# A minibinder at the surface of a Vibrio DUF1007 protein

The starting design was a 66-residue minibinder with two helices followed by a loop and a strand. It had no reliably predicted position on its target, a DUF1007 domain-containing protein from Vibrio. All structures and binding outcomes described here were computed, not measured.

Target sequence: MKTYIQGKNGMITSLKMEWTFDAMTSAYMLDGKDMSAENEQSSLQEVSASVLENMLYEHYFTYFYDGEAPIKYKVAQKGTLARNRSKLVLSFELPLSKPQPVTRDSLRLLIFEPSYYVDMAWKSSNDVILSPELERQCDLEVIEPNPTPEQMSYAMSLPADADPDNALGQLFTQTVKIHCASIPSV

Starting binder: MTVTYDSTGMTREEKIKEAKKEARELKRYKAKHPEQAEFADFILSLLFLAGLGLPGKDFEFTKTLD

Computed backbone of the complex, before any changes:
């Protein structure tokens, strides 16, 4: 999984997602589709539209915060499914509802499915990318989950339908923290 | 460990529920068997397609991890 944090002038404007499926999973995605030269693009668009439509019901597994305040985004745009040899690459963009000002250290991004259905992880900090203008003001850190035994016991005691974004998401999921221009004077 | 999934005749909610059940068990197995992580990730991707990604499609598969 790769994630691009896009923006300029101290404002974050969108998130771009890029998911690469392995060759065997990609074959299952195309099973029963007409991949002839005349129909390939139509079939790829149909599959991408179906996947993105269903992801909408799960917030595209994307949770973006300024402190405790959720940062809202629009329906995915620029959805494409491209074939790179035997692998499929799903790309889409989540425009923010309003441009988000960068902050010193209150911005957090999590990508997870609440029931741990899909292993959504950044392999390294190189898989989360700031746009060039943001990179001049900001850096980022990928923080691995490290729940204490007490936090694990608490999470196991919660009702299944408790607010998973607050109780479960932060305990067992990587967090991208974005640290922006603390201008180092005064 | 063996993951068996057959969504034939299931409703959308049943497909999601069964896929989540199998995925939860497979994630526990993956945590205990890191040498199987790549194959487990493939099976988790299939369960995602069956539950959330392509719920209009029926899936039938059996996968075994050593």
């Amino acid at each position: 999984m790769k994630t691009y944090i896009q923006g300029k002038n101290g404002m974050i404007t969108s998130l771009k997602m890029e998911w690469t499926f392995d060759a065997m999973t990609s074959a299952y995605m195309l099973d029963g589709k007409d991949m002839s030269a005349e129909n390939e693009q139509s079939s790829l668009q149909e599959v991408s539209a179906s996947v993105l439509e269903n992801m909408l019901y799960e917030h595209y597994f994307t949770y973006f915060y300024d402190g405790e305040a959720p940062i809202k985004y629009k329906v995915a745009q620029k959805g494409t499914l491209a074939r790179n040899r035997s692998k499929l690459v799903l790309s889409f963009e989540l425009p923010l509802s309003k441009p988000q000002p960068v902050t010193r250290d209150s911005l957090r991004l999590l990508i997870f499915e609440p029931s741990y259905y899909v292993d959504m992880a950044w392999k390294s900090s190189n898989d989360v990318i700031l746009s060039p203008e943001l990179e001049r003001q900001c850096d980022l850190e990928v923080i691995e989950p490290n729940p204490t035994p007490e936090q694990m016991s608490y999470a196991m005691s919660l009702p299944a339908d408790a607010d998973p974004d607050n109780a479960l998401g932060q305990l067992f999921t990587q967090t991208v923290k974005i640290h922006c221009a603390s201008i180092p004077s005064v | 460990m063996t993951v068996t999934y057959d969504s034939t005749g299931m409703t959308r909610e049943e497909k999601i529920k069964e896929a989540k059940k199998e995925a939860r068990e497979l994630k526990r197995y993956k945590a205990k068997h890191p040498e199987q992580a790549e194959f487990a990730d493939f099976i988790l991707s299939l369960l995602f397609l069956a539950g959330l990604g392509l719920p209009g499609k029926d899936f039938e598969f059996t996968k075994t991890l050593d």

Each trial changed the parent, meaning the best binder so far, and was judged against it.

## The two helices and the loop

In trial 1, Lys20Met+Leu46Ser appeared to leave predicted affinity lower. The changes removed a charge from helix 1 and a hydrophobic side chain from helix 2. Neither design could be placed reliably, so contacts offered no explanation.

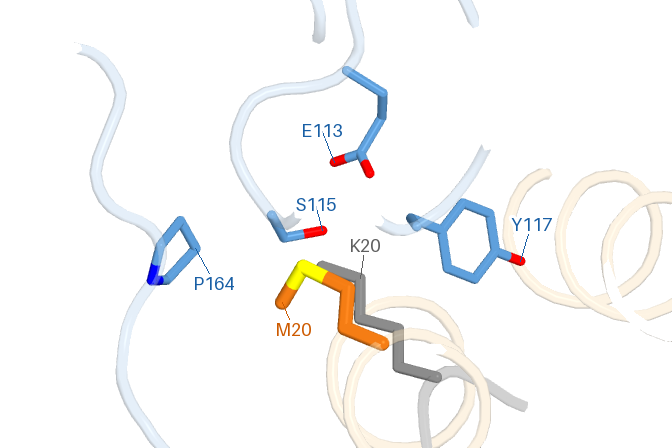
Lys20Met near target Glu113, Ser115 and Tyr117, with the old side chain gray, the new one orange and target residues blue. In every panel, a dashed line is a polar contact in that particular model; the text follows the consensus of the predictions, so the two can differ.

In trial 2, Leu46Gln+Phe48Tyr was predicted to be an affinity-reducing pair. Both changes made helix 2 more polar, but the binder's placement stayed uncertain and neither could be singled out.

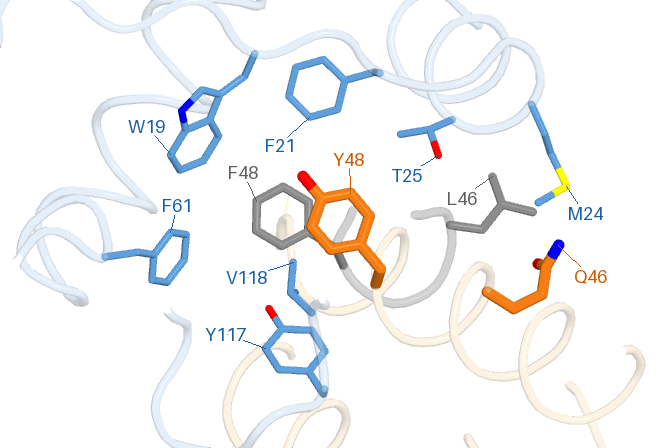
Leu46Gln+Phe48Tyr with target Trp19, Met24, Thr25 and Phe61.

For trial 3, Leu44Phe+Phe59Pro, the affinity prediction was a decline from the parent. Helix 2 gained an aromatic ring and the loop exchanged one for proline, again with no dependable pose to interpret. The starting design remained the parent.

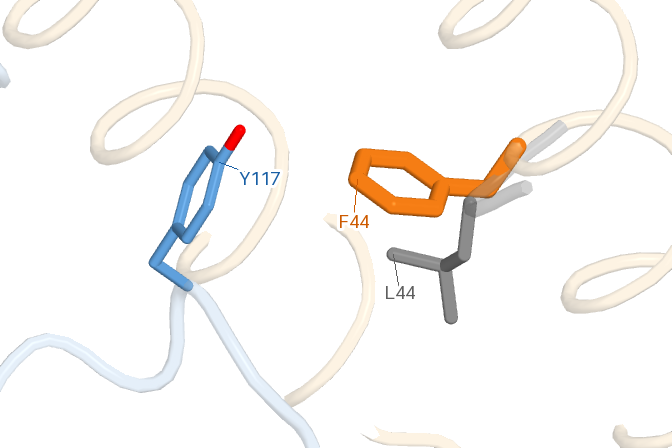
Leu44Phe beside target Tyr117, with the old binder laid onto the new pose.

In trial 4, Phe42Glu left predicted affinity far higher, and the variant became the parent. The binder now took a defined position, with Glu42 of helix 2 against target Asp22. Neighboring negative charges should repel, so this contact did not explain the gain. Removing the phenylalanine may have disfavored competing arrangements.

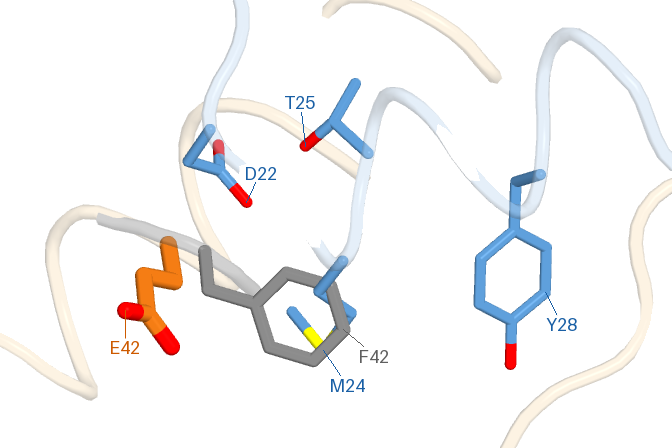
Phe42Glu with target Asp22, Met24, Thr25 and Tyr28.

## The end of helix 2 and its neighbors

In trial 5, Leu52Arg was modelled as an affinity-reducing change. Leu52, near the end of helix 2, had rested against target Asn54, Met55 and Phe61, with a backbone hydrogen bond to Asn54. Arginine instead met target Tyr117 and formed salt bridges with Glu58 and Glu113, while binder Arg12 lost its own bridge to Glu58. The new charge pairs apparently could not replace the leucine's fit.

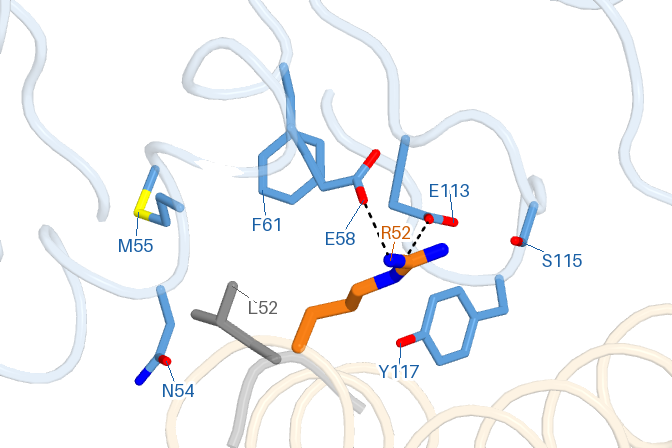
Leu52Arg with target Asn54, Met55, Glu58, Phe61 and Glu113.

For trial 6, Lys57Glu, computed affinity showed a steep decline from the parent. Reversing this loop charge traded a salt bridge with target Asp31 for one with target Lys33. Binder Arg12 also lost its contacts with target Tyr57 and Glu58. An acid may be unwelcome near Asp31, though the contacts did not fully explain so large a drop.

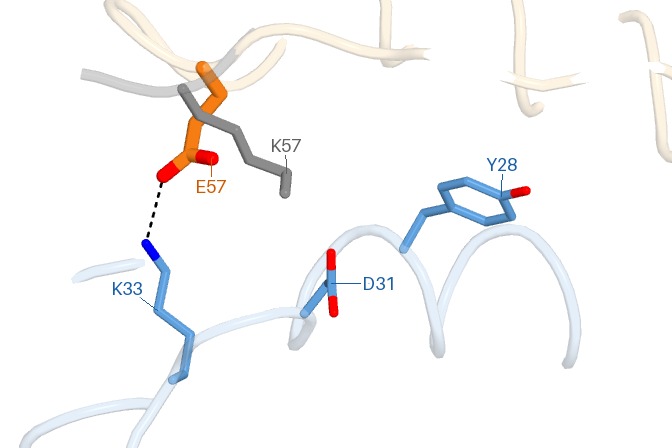
Lys57Glu with target Tyr28, Asp31 and Lys33.

In trial 7, Lys20Arg+Gly53Leu appeared to leave predicted affinity higher, and both changes were carried forward. On helix 1, Arg20 gave up the lysine's salt bridge to target Asp163 but hydrogen-bonded to target Ser115 and, through backbone, Tyr117. On helix 2, Leu53 kept the glycine's backbone hydrogen bond to target Asn54 and added packing against target Phe21, Val51, Met55 and Phe61. Covering that hydrophobic patch plausibly helped, but the two changes were not tested separately.

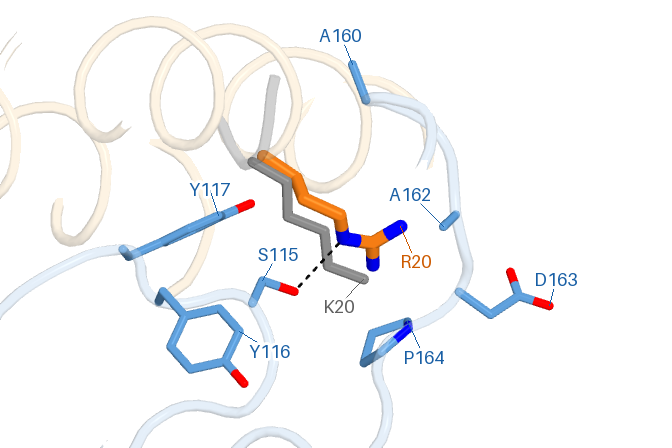
Lys20Arg with target Ser115, Tyr117, Asp163 and Pro164.

## Along the face of helix 2

In trial 8, Ser45Asp was an affinity-neutral change in the prediction and was not kept. The serine had only grazed target Asp22, Thr25 and Val118, and aspartate put a like charge near Asp22. New contacts elsewhere, including a salt bridge from binder Arg20 to target Glu113, may have offset any repulsion.

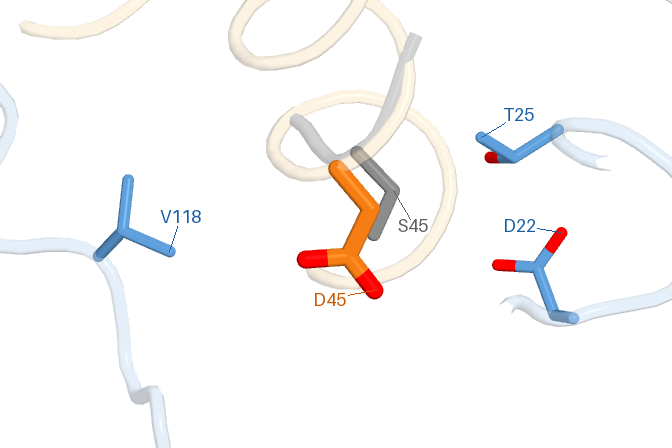
Ser45Asp with target Asp22, Thr25 and Val118.

For trial 9, Leu53Pro, the affinity prediction was a large decline from the parent. Leucine had covered the patch around target Phe21 and Met55, whereas the proline variant could not be placed with confidence. Proline has a shorter reach and lacks a backbone amide hydrogen, so it probably both lost packing and distorted the end of the helix.

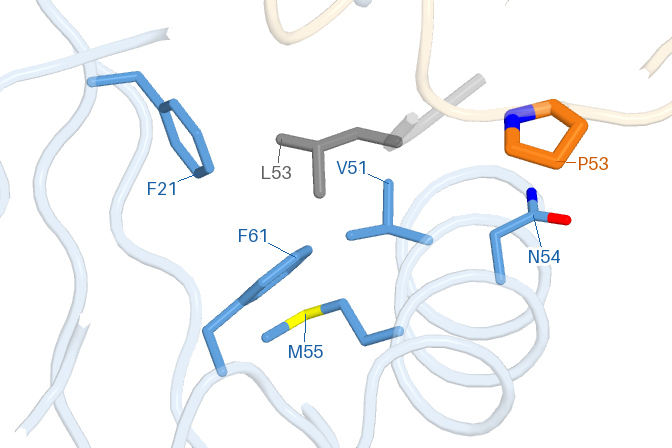
Leu53Pro laid onto the parent's pose, with target Phe21, Val51, Asn54, Met55 and Phe61.

In trial 10, Phe48Glu+Lys57Gln left modelled affinity lower. Binder Phe48 had nestled among target Trp19, Phe61, Glu113, Tyr117, Val118 and Met120, of which glutamate retained only Trp19 and Val118. In the loop, Gln57 lost the lysine's hydrogen bonds to the backbone of target Tyr28 and Asp31. Placing a charge in a largely hydrophobic site seemed the likelier cost, although this trial did not isolate it.

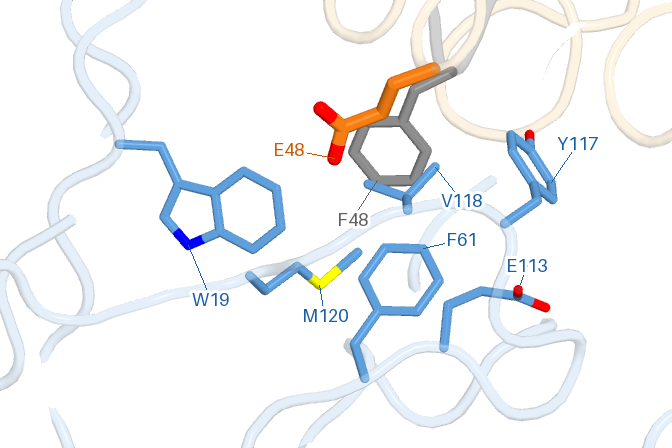
Phe48Glu with target Trp19, Phe61, Tyr117, Val118 and Met120.

In trial 11, Leu44Lys+Leu47Lys was predicted to be strongly affinity-reducing. Binder Leu44 had leaned on target Tyr117, which Leu47 only brushed. Lys44 kept that packing and added a hydrogen bond to the Tyr117 backbone and a salt bridge with target Asp119, while Lys47 made no lasting contact. These local contacts did not explain the drop. Binder Leu53 lost touch with target Phe61, so the lysines may have disturbed how the helix sat.

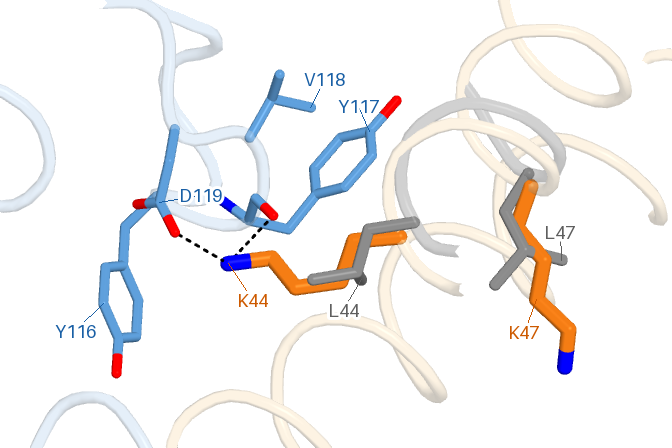
Leu44Lys+Leu47Lys with target Tyr116, Tyr117, Val118 and Asp119.

For trial 12, Leu49Arg+Leu54Ile, computed affinity fell far below the parent's. Binder Leu49 had lain against target Thr25, Tyr28 and Met29, and Leu54, in the loop, against target Met29, Ser50 and Val51. The variant had no trustworthy pose. Arginine probably suited its mostly nonpolar surroundings poorly, but isoleucine's different branching could also have contributed.

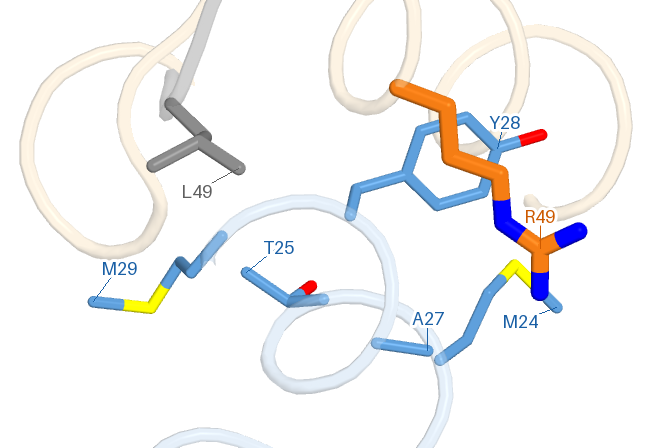
Leu49Arg laid onto the parent's pose, with target Thr25, Tyr28 and Met29.

In trial 13, Leu53Met seemed to leave predicted affinity about where it was, and leucine stayed. Methionine preserved the backbone hydrogen bond to target Asn54 and the contacts with Phe21, Val51 and Met55, reaching target Trp19 in place of Phe61. The patch apparently accepted either sizeable, helix-friendly hydrophobic residue.

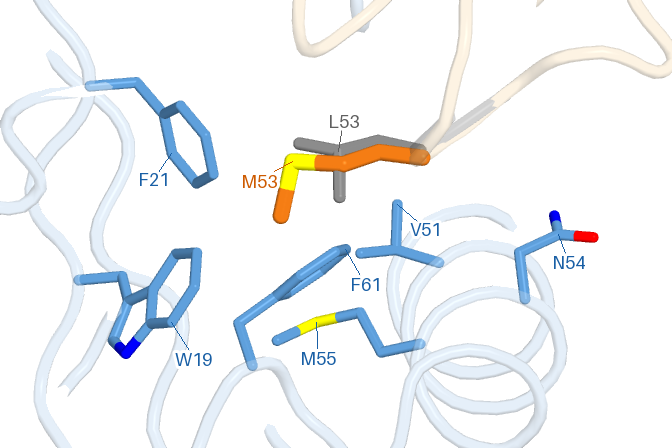
Leu53Met with target Trp19, Phe21, Val51, Met55 and Phe61.

## Polar positions on the loop and helix 1

In trial 14, Gly56Asn+Lys57Gln was modelled as an affinity-enhancing pair, and the variant became the parent. Binder Gly56 had made no persistent contact, whereas asparagine's amide hydrogen-bonded to target Ser50 and Asn54. Gln57 gave up the bonds to target Tyr28 and Asp31 and only skimmed Lys33, while binder Lys63 gained a hydrogen bond to Tyr28. Neither change could be credited alone, but glutamine's acceptability here pointed further toward Phe48Glu as the problem in trial 10.

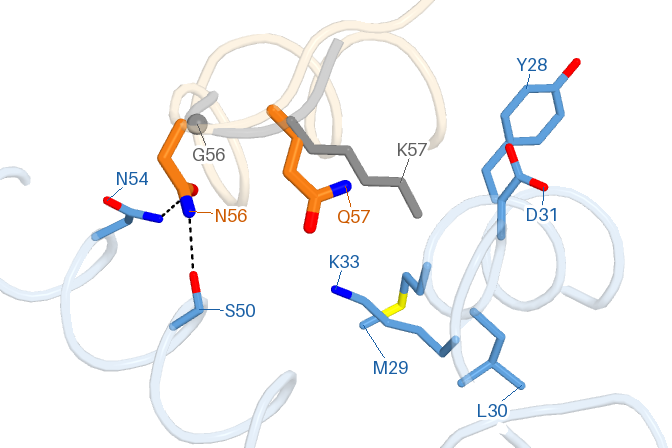
Gly56Asn+Lys57Gln with target Tyr28, Asp31, Lys33, Ser50 and Asn54.

For trial 15, Lys17Arg+Asn56Asp, predicted affinity showed no real departure from the parent, which was retained. On helix 1, Arg17 lost the lysine's faint contact with target Asp161. Binder Asp56 lost the hydrogen bonds to target Ser50 and Asn54, which cautioned against attributing the previous gain to those bonds alone.

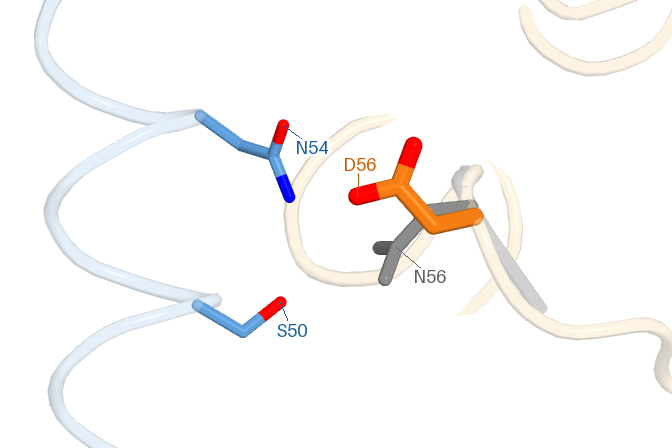
Asn56Asp with target Ser50 and Asn54.

In trial 16, Lys21Gln left expected affinity essentially unchanged and was not kept. On helix 1, glutamine maintained the contact with target Ala160 and added Asp161, while binder Lys30 lost its salt bridge to target Asp119. A positive charge at position 21 seemed dispensable.

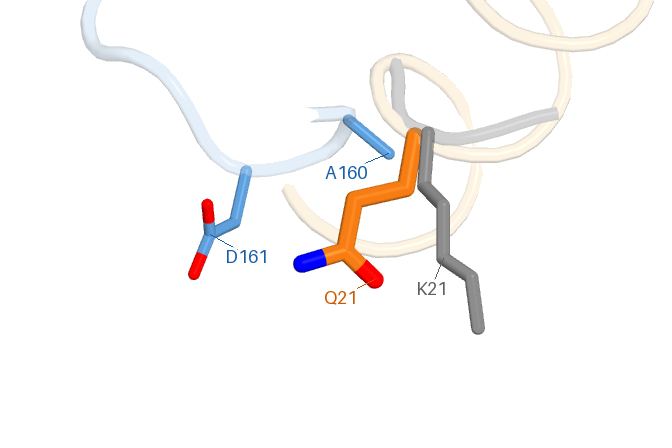
Lys21Gln with target Ala160 and Asp161.

## The interface as a whole

The best design was the variant from trial 14, which differed from the start by Lys20Arg+Phe42Glu+Gly53Leu+Gly56Asn+Lys57Gln. It ranked far above the start and had a confidently predicted interface.

Final binder: MTVTYDSTGMTREEKIKEARKEARELKRYKAKHPEQAEFADEILSLLFLAGLLLPNQDFEFTKTLD

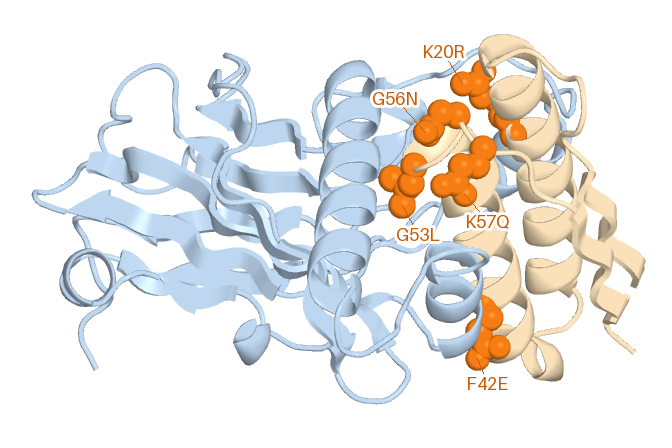
The final complex, with the target pale blue, the binder pale orange and side chains that differ from the start as orange spheres.

The predictions favored a hydrophobic face on helix 2. Its center was an aromatic residue at binder position 48, against target Trp19 and Phe61, with leucines at 49 and 52 and leucine or methionine at 53. Binder Leu54 extended this face into the loop. Around it they favored polar residues: glutamate over phenylalanine at 42 and, each as part of a pair, arginine at 20, asparagine at 56 and glutamine at 57. Binder positions 17, 21, 45 and 56 tolerated the polar alternatives tried.

The predictions disfavored proline at 53, glutamate at 57, lysines together at 44 and 47, and every variant that put a charge at 48, 49 or 52. On helix 2, keeping the leucines was favored even when their charged replacements formed new salt bridges.